# Substitutions at the interface of a minibinder and a VOC family protein

Target, a VOC family protein from Paracoccaceae: MTITPAPLIRGVNHVSFTVTDLDGPIAFFRDGLGFALTSRAGRPAALAADLTGVPGADVEIAFLTGPGLVLELIRFLAPARADGPLPAANCPSAAHVALETDALDRGLDIARRFGLRQVGRVVQVATGPNRGRRLVYLQHPAGVNIELVSDAEIR

Starting minibinder, 92 residues: GRKERARRLARRLLREALRHFRRVLRRVLRENPGVSPETRAAIRRAYRRQVAAFRRILAMQLEGNASLDEMVRFARIQMAYFERKAEKIARQ

Predicted complex (target, then binder):
Amino acid sequence: MTITPAPLIRGVNHVSFTVTDLDGPIAFFRDGLGFALTSRAGRPAALAADLTGVPGADVEIAFLTGPGLVLELIRFLAPARADGPLPAANCPSAAHVALETDALDRGLDIARRFGLRQVGRVVQVATGPNRGRRLVYLQHPAGVNIELVSDAEIR
Amino acid sequence: GRKERARRLARRLLREALRHFRRVLRRVLRENPGVSPETRAAIRRAYRRQVAAFRRILAMQLEGNASLDEMVRFARIQMAYFERKAEKIARQ
């Protein structure tokens, strides 16, 4: 008899982005994409510093919940590291979350209205398991990166 | 007060959502009787994870003083999400 051990990881708890501002990304995800704001609060300073490894960390954290995603947004009130351009997609540790939609063009319009930049072009996948899906990278100026992934549209 | 209303709403949303998740689970399994045992297990696993996540996040909302509207929005998102996820697993 072969016994398969239980998986070490039971699932994704959340995805997190450090952001320069909470209000903008919250508005985008809540008012633009329909996510629910779960909580918004500061954290005890010792906990923030110990957890993040950033000495003197003073943070405010928002949690939002979407379909299949718990999103954390962390703003460092101190020390602030906001200056300079956001990392390009080819920078190590640049990360994004891909979100599925059946209304990609509407998603693009919403993203533009909430101040997100389209990073590259809209691309349609030609082969493989994602064939027929359209993809696009979007960046919020506060430091959030998303990809919109359409349903496959094969006519 | 507000906290009492939020707790009452949370209990109501929990009952409604759990009823919905169970109804979806039963419907998807009934409508897809030919799926593999592995696929059936995956659907049941998704159901259990959905219930656990729903309870946890609703508790976070109560502790974080989420508005009543945010609690309703959360519940609606999760109910729609589980339905789509269960159907997707059944087709794979």
């Amino acid at each position: 008899m072969t016994i398969t051990p239980a998986p070490l990881i039971r699932g994704v708890n959340h995805v997190s982005f450090t952001v320069t501002d909470l209000d903008g990304p919250i508005a985008f995800f809540r008012d633009g994409l329909g996510f629910a704001l779960t909580s918004r609060a500061g954290r005890p300073a010792a906990l923030a510093a110990d957890l993040t490894g950033v000495p003197g960390a003073d943070v405010e954290i928002a949690f939002l919940t979407g379909p299949g995603l718990v999103l954390e947004l962390i703003r460092f009130l101190a020390p602030a590291r906001a200056d300079g351009p956001l990392p390009a997609a080819n920078c190590p540790s640049a990360a994004h979350v891909a979100l599925e939609t059946d209304a990609l063009d509407r998603g693009l319009d919403i993203a533009r209205r909430f101040g997100l930049r389209q990073v590259g072009r809209v691309v349609q996948v030609a082969t493989g398991p994602n064939r027929g899906r359209r993809l696009v990278y979007l960046q919020h100026p506060a430091g959030v990166n998303i990809e919109l992934v359409s349903d496959a549209e094969i006519r | 007060g507000r906290k009492e209303r939020a707790r009452r709403l949370a209990r109501r949303l929990l009952r409604e959502a759990l009823r919905h998740f169970r109804r979806v689970l039963r419907r998807v399994l009934r409508e897809n009787p030919g799926v593999s045992p592995e696929t059936r297990a995956a659907i049941r696993r998704a159901y259990r994870r959905q219930v656990a996540a729903f309870r946890r996040i609703l508790a976070m909302q109560l502790e974080g003083n989420a508005s009543l509207d945010e609690m309703v929005r959360f519940a609606r998102i999760q109910m729609a999400y589980f339905e789509r996820k269960a159907e997707k697993i059944a087709r794979q």

The site on the target spans strand residues Ala36, Leu37, Thr38, Thr65, Gly66 and Val70, the loops around Phe35 and Pro67, and a helix carrying Arg30. All structures and binding effects described here are predictions, drawn from the assessment of modelled interfaces and not from measurement.

In the starting design, binder helix 2 sets Ile57 against target Thr65 and Val70, and Met60 and Gln61 against target Thr38. Helix 3 contributes Glu70, Arg73, Phe74, Ile77, Gln78 and Tyr81. Arg49 also hydrogen-bonds to the backbone of target Arg10, and Lys88 pairs with target Glu100. Residues belong to the binder unless marked as the target's. Each design is built from the running best and compared with it.

## The surface around target Thr65

Design 1 combines Q61V, F74N and R84K and is disfavored by the calculation, so the starting design remains the running best. Originally, Gln61 rests on target Thr38, Phe74 covers target Thr65, and Arg84 only grazes target Pro67. The variant has no reliably predicted binding position. Replacing a nonpolar ring with a small amide may uncover the threonine's methyl group, but that effect cannot be separated from those of the other substitutions.

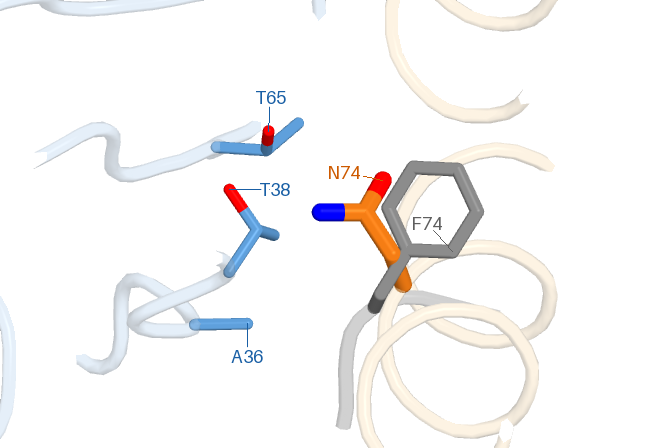
F74N beside target Ala36, Thr38 and Thr65, with the old side chain in gray, the new one in orange and target residues in blue. The close-ups each come from a single predicted structure, whose polar contacts are dashed; the discussion ignores those that don't recur across predictions.

Design 2, A53F, is favored and becomes the running best. Ala53, on helix 2, has no persistent contact, whereas Phe53 reaches target Thr65 and Val70. Ile57 gives up its packing against that valine. The ring probably helps by covering nonpolar surface that alanine is too short to reach.

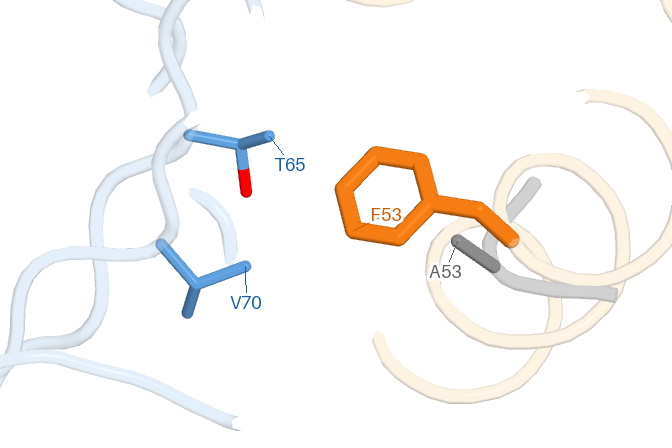
A53F with target Thr65 and Val70.

## Side chains along binder helices 2 and 3

The calculation strongly disfavors design 3, R73D. Arg73 hydrogen-bonds to the backbone of target Arg30 and lies against target Ala36, and with aspartate the binder cannot be placed with confidence. A short carboxylate has neither the reach nor the hydrogen-bond donors of arginine, which plausibly accounts for the result.

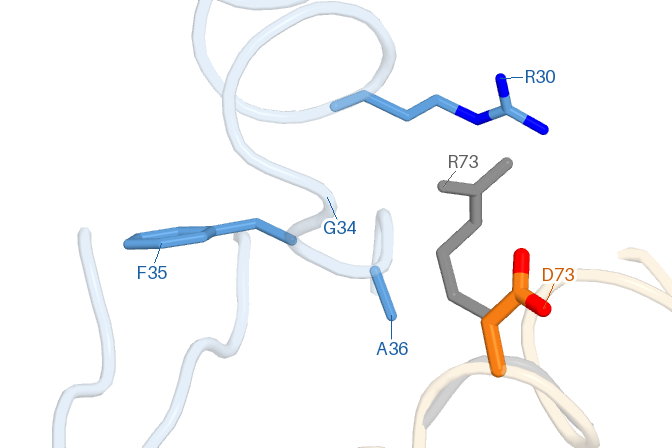
R73D, overlaid on the earlier design's pose, with target Arg30, Gly34, Phe35 and Ala36.

Design 4 carries I57Y and is also strongly disfavored. In the running best, Ile57 makes only glancing contact with target Thr38, Thr65 and Val70, yet the tyrosine variant yields no dependable complex. Light contact need not mean spare room: next to Phe53, another aromatic ring may be too bulky.

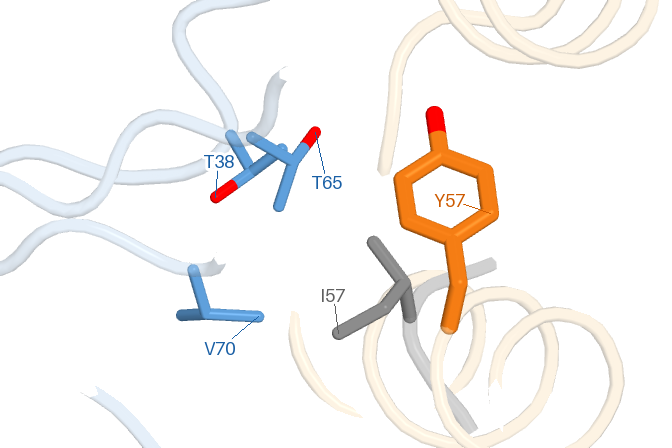
I57Y with target Thr38, Thr65 and Val70.

Y81G, in design 5, is strongly disfavored as well. Tyr81 lies across the target loop at Pro67 and Gly68, and without it the binding position becomes uncertain. Proline and glycine offer an aromatic ring a good surface to rest on. The substitution removes that ring and may also loosen helix 3.

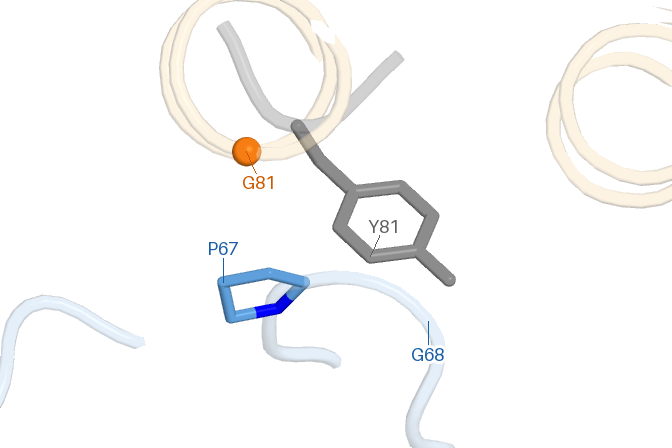
Y81G with target Pro67 and Gly68.

Design 6 brings together F53L, M60I and F74M, and the calculation disfavors it. Leu53 touches target Gly68 in place of Thr65 and Val70, which Ile57 now covers. Ile60 and Met74 keep their predecessors' partners, target Thr38 and Thr65 respectively, and Arg56 gains a hydrogen bond to the backbone of target Asn13. Losing the Phe53 ring may outweigh these gains, although that substitution is not isolated. Design 2 remains the running best.

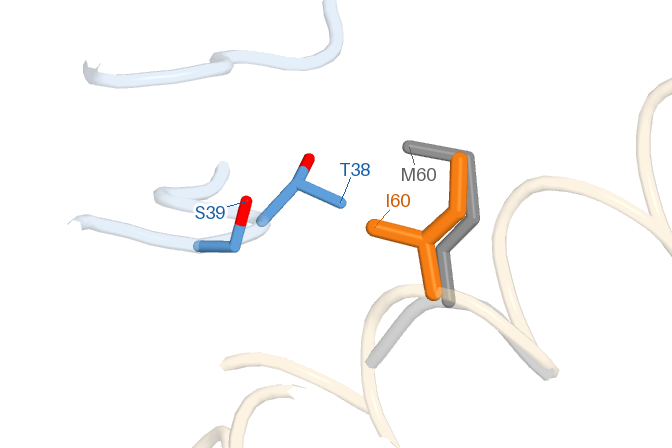
M60I with target Thr38 and Ser39.

## Target Arg30 and the neighboring strand

Design 7, with Q61M and E70D, is favored, and both substitutions are carried forward. Met61 lies against target Thr38 as glutamine does, but with a less polar side chain. Asp70 preserves the glutamate's salt bridge to target Arg30, along with its packing and backbone hydrogen bond at target Leu37, and now also sits closely against that arginine. A snugger fit of the shorter acid, better nonpolar contact from methionine, or both could explain the gain.

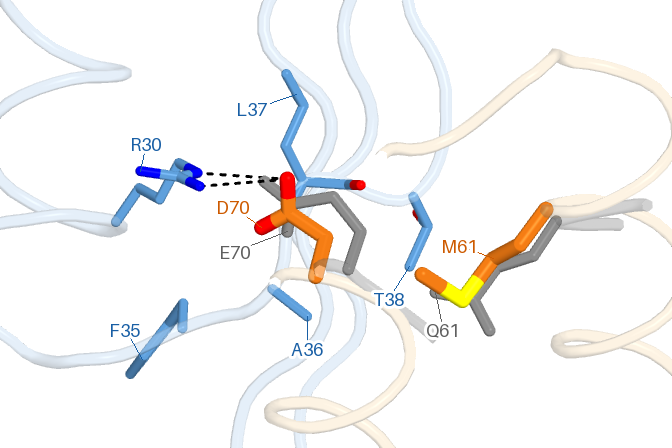
E70D and Q61M with target Arg30, Leu37 and Thr38.

Design 8 introduces I57S, M61E and R73W and is strongly disfavored. In the running best, Ile57 and Met61 both meet target Thr38. Arg73 rests on target Arg30 and Ala36 and bonds to the former's backbone, despite the nearby like charge. No trustworthy arrangement emerges for the variant. It makes nonpolar contacts polar and replaces a flexible cation with a bulky ring, and any of these changes could be responsible.

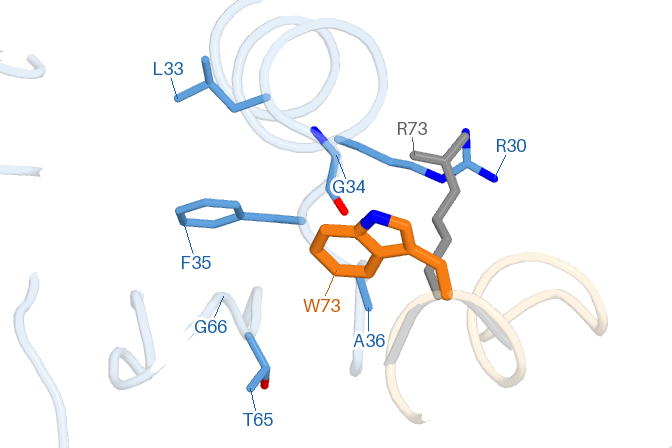
R73W, superimposed on the earlier design's pose, with target residues including Arg30, Phe35 and Ala36.

The pairing of F53Y and D69F in design 9 is strongly disfavored too. Beforehand, Phe53 covers target Thr65 and Val70, and Asp69 forms a salt bridge with target Arg30. Afterward, the binder's placement is unresolved. The cost may come from burying a new hydroxyl group, from removing the charge pair, or from both.

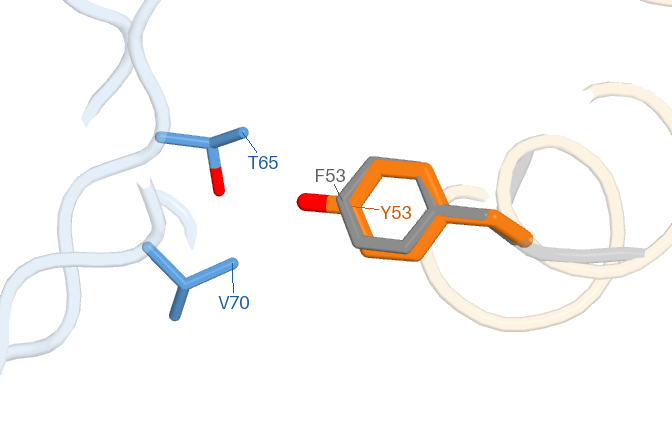
F53Y, laid onto the earlier design's pose, with target Thr65 and Val70.

Design 10 makes the single substitution D70T, which the calculation strongly disfavors. Asp70 links target Arg30 with the backbone of target Leu37, and the threonine variant has no convincing bound position. Since glutamate and aspartate both support these interactions, a carboxylate appears to be the important feature.

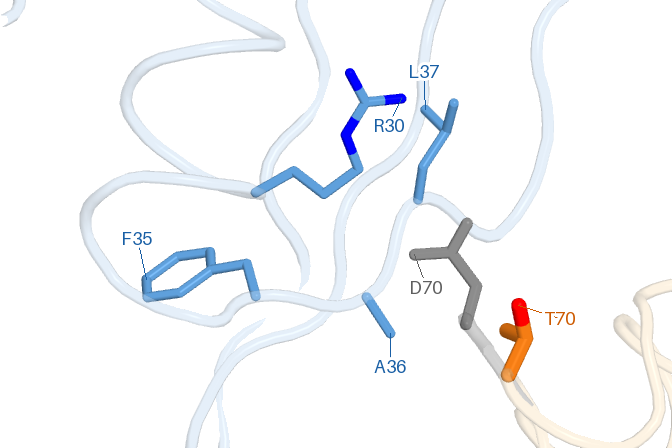
D70T with target Arg30, Phe35, Ala36 and Leu37.

## Target Thr65 to Gly68

Design 11, Y81L, is strongly disfavored. The ring that covers target Pro67 and Gly68 is gone, and the complex is again poorly defined. Leucine is nonpolar and suits a helix, so this result and the glycine result together suggest a need for a broad, flat side chain.

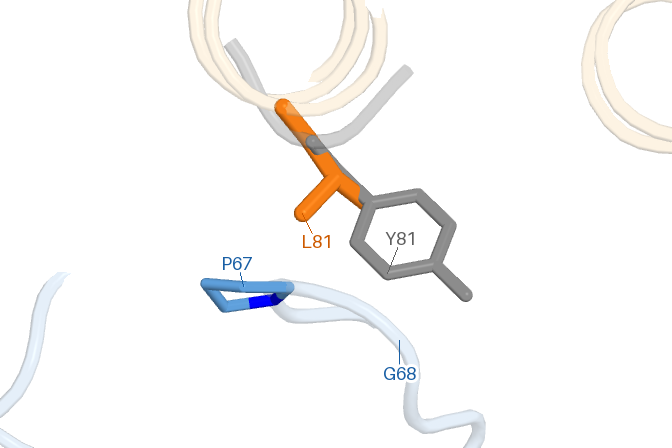
Y81L with target Pro67 and Gly68.

The calculation favors design 12, F74L, which replaces design 7 as the running best. Leu74 keeps the contact with target Thr65, while Met60 gains one with target Phe63 and Ile57 eases away from target Thr38. Leucine may let the helices settle more comfortably than the larger ring does, though the contacts alone give no clear reason.

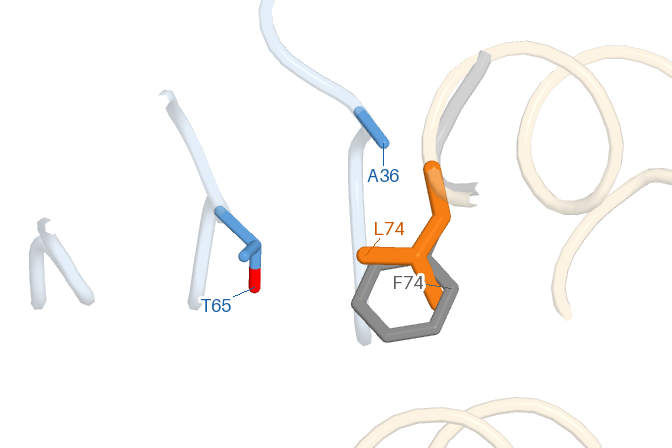
F74L with target Ala36 and Thr65.

Design 13 combines S67M, Q78L and K88M and is strongly disfavored. In the running best, Ser67 and Lys88 merely brush target Arg30 and Glu100 respectively, but Gln78 hydrogen-bonds to the backbone of target Gly66. The variant cannot be positioned reliably. A leucine side chain cannot form that bond, making Q78L a plausible but unisolated cause.

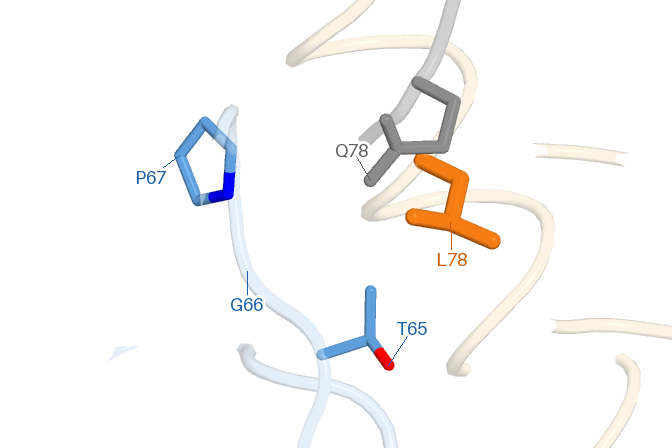
Q78L, overlaid on the earlier design's pose, with target Thr65, Gly66 and Pro67.

With E16L, I77N and A80P, design 14 is favored and becomes the running best. Ile77 rests against target Phe35, Gly66 and Pro67. Asn77 keeps the glycine and proline contacts and adds hydrogen bonds to the backbone of target Gly34 and Thr65. Positions 16 and 80 have no lasting contact before or after. Elsewhere, Ile57 regains target Thr38, Met60 loses its packing, and Asp69 loses its salt bridge. An amide that satisfies exposed backbone groups is an attractive explanation, but the other substitutions may contribute, particularly as proline can bend a helix.

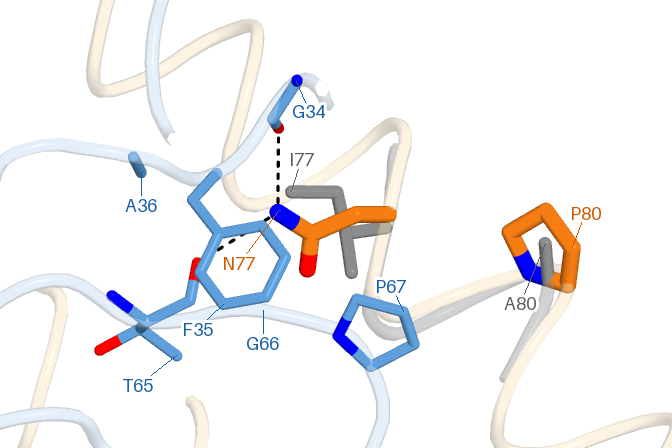
I77N and A80P with target Gly34, Phe35, Thr65, Gly66 and Pro67.

Design 15 joins V35A to the reversions L74F and N77I and is disfavored. Position 35 stays clear of the target. Leu74 by now touches both Ala36 and Thr65 of the target, whereas Phe74 meets only the threonine. Ile77 gives up the backbone hydrogen bonds, and Arg73 loses a salt bridge to target Asp31 that is present in design 14. The Met60 and Asp69 contacts return but apparently do not compensate. The result is consistent with a preference for Leu74 and Asn77, without separating their effects.

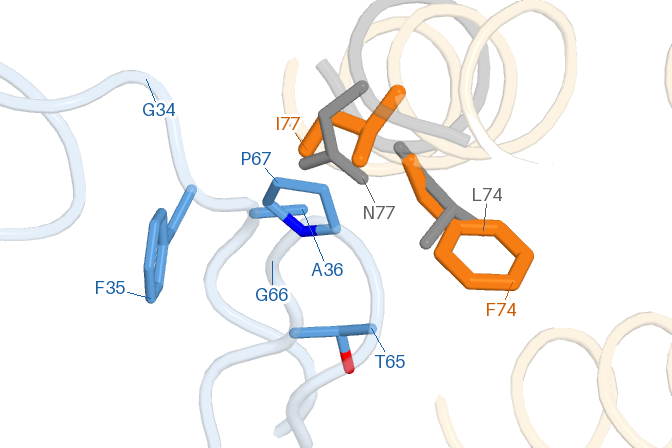
N77I and L74F with target Gly34, Phe35, Ala36, Thr65, Gly66 and Pro67.

## The start of binder helix 3 and the preceding loop

R73K and L74V make up design 16, which is disfavored. Lys73 still touches target Ala36 and bonds to the backbone of target Arg30, but it remains near that positive charge without arginine's salt bridge to target Asp31. Val74 scarcely reaches target Ala36 and no longer covers target Thr65. Asn77 also loses its bond to that threonine, and Asp70 its packing against target Arg30, while helix 2 contacts rearrange. Shorter side chains may seat helix 3 less well, though their separate effects are unknown.

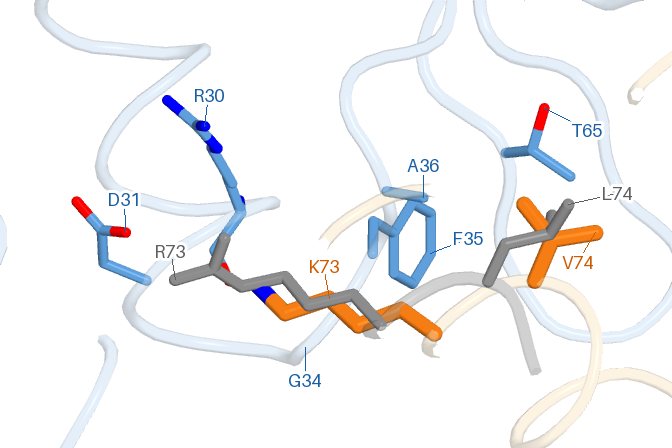
R73K and L74V with target Arg30, Asp31, Ala36 and Thr65.

The calculation strongly disfavors design 17, which carries D70A and Q78E. Ala70 only skims target Ala36 and Leu37, losing aspartate's salt bridge and backbone hydrogen bond, and Arg73 also parts from target Arg30. Glu78 lies against target Pro67 and bonds to the target backbone at Gly68 instead of Gly66. Helix 2 picks up some packing, apparently too little to compensate. Loss of the acid at position 70 fits the D70T result, although Q78E may add to the cost.

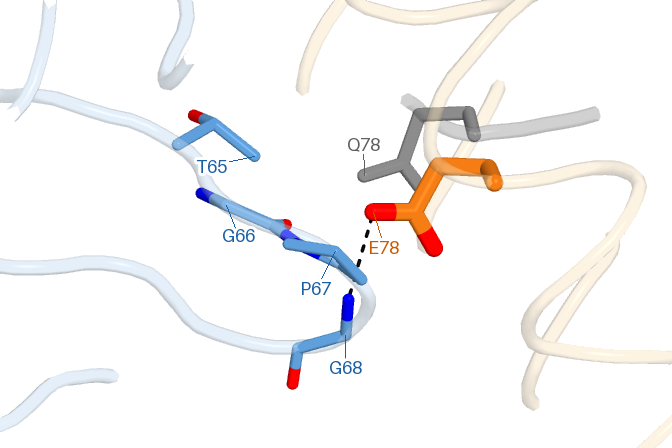
Q78E with target Thr65, Gly66, Pro67 and Gly68.

Design 18 alters the loop before helix 3 through A66G and S67P and is strongly disfavored. Ala66 has only faint contact with target Leu37 and Thr38, as does Ser67 with target Arg30, so lost contacts hardly explain why the variant lacks a well-defined position. Glycine and proline may reshape the turn that aligns the binding helices.

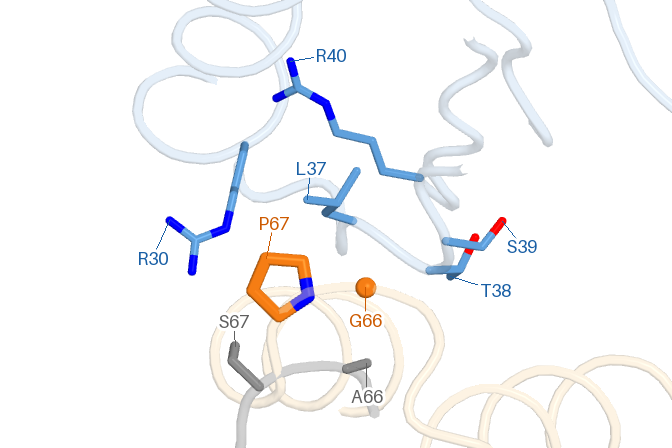
A66G and S67P, superimposed on the earlier design's pose, with target Arg30 and Leu37 to Arg40.

## The whole interface

Design 14 is the best overall and is strongly favored over the start. It carries E16L, A53F, Q61M, E70D, F74L, I77N and A80P, and its interface is predicted with confidence.

Final sequence: GRKERARRLARRLLRLALRHFRRVLRRVLRENPGVSPETRAAIRRAYRRQVAFFRRILAMMLEGNASLDDMVRLARNQMPYFERKAEKIARQ

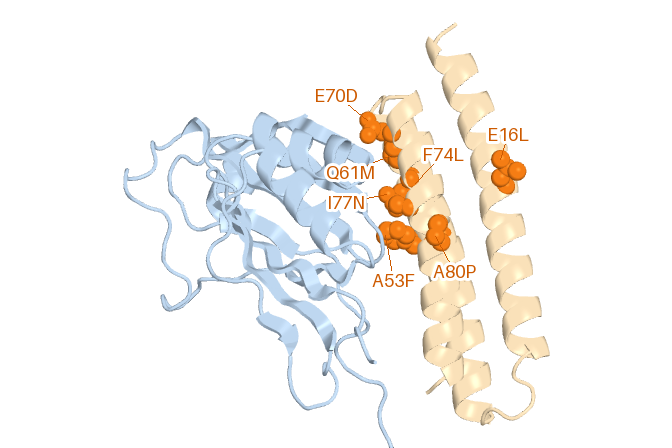
The final complex, with the target in pale blue, the binder in pale orange and side chains that differ from the start as orange spheres.

On helix 2, the predictions favor nonpolar cover for the target's strands: phenylalanine at 53 over target Thr65 and Val70, with Ile57 and Met61 against target Thr38. On helix 3, they favor an acid at 70, aspartate in the best design, for target Arg30 and the Leu37 backbone. Arginine at 73 reaches target Asp31, and leucine at 74 fits against target Ala36 and Thr65. Amides at 77 and 78 bond to exposed target backbone, and tyrosine at 81 covers target Pro67 and Gly68. Support for Met61, Asn77, Gln78 and aspartate over glutamate comes only from combined substitutions.

The predictions argue against removing the acid at 70, reversing the charge at 73, enlarging 57 to tyrosine, or replacing the ring at 81 with glycine or leucine. They also disfavor placing glycine and proline together in the loop between the binding helices, even though that loop makes little contact with the target.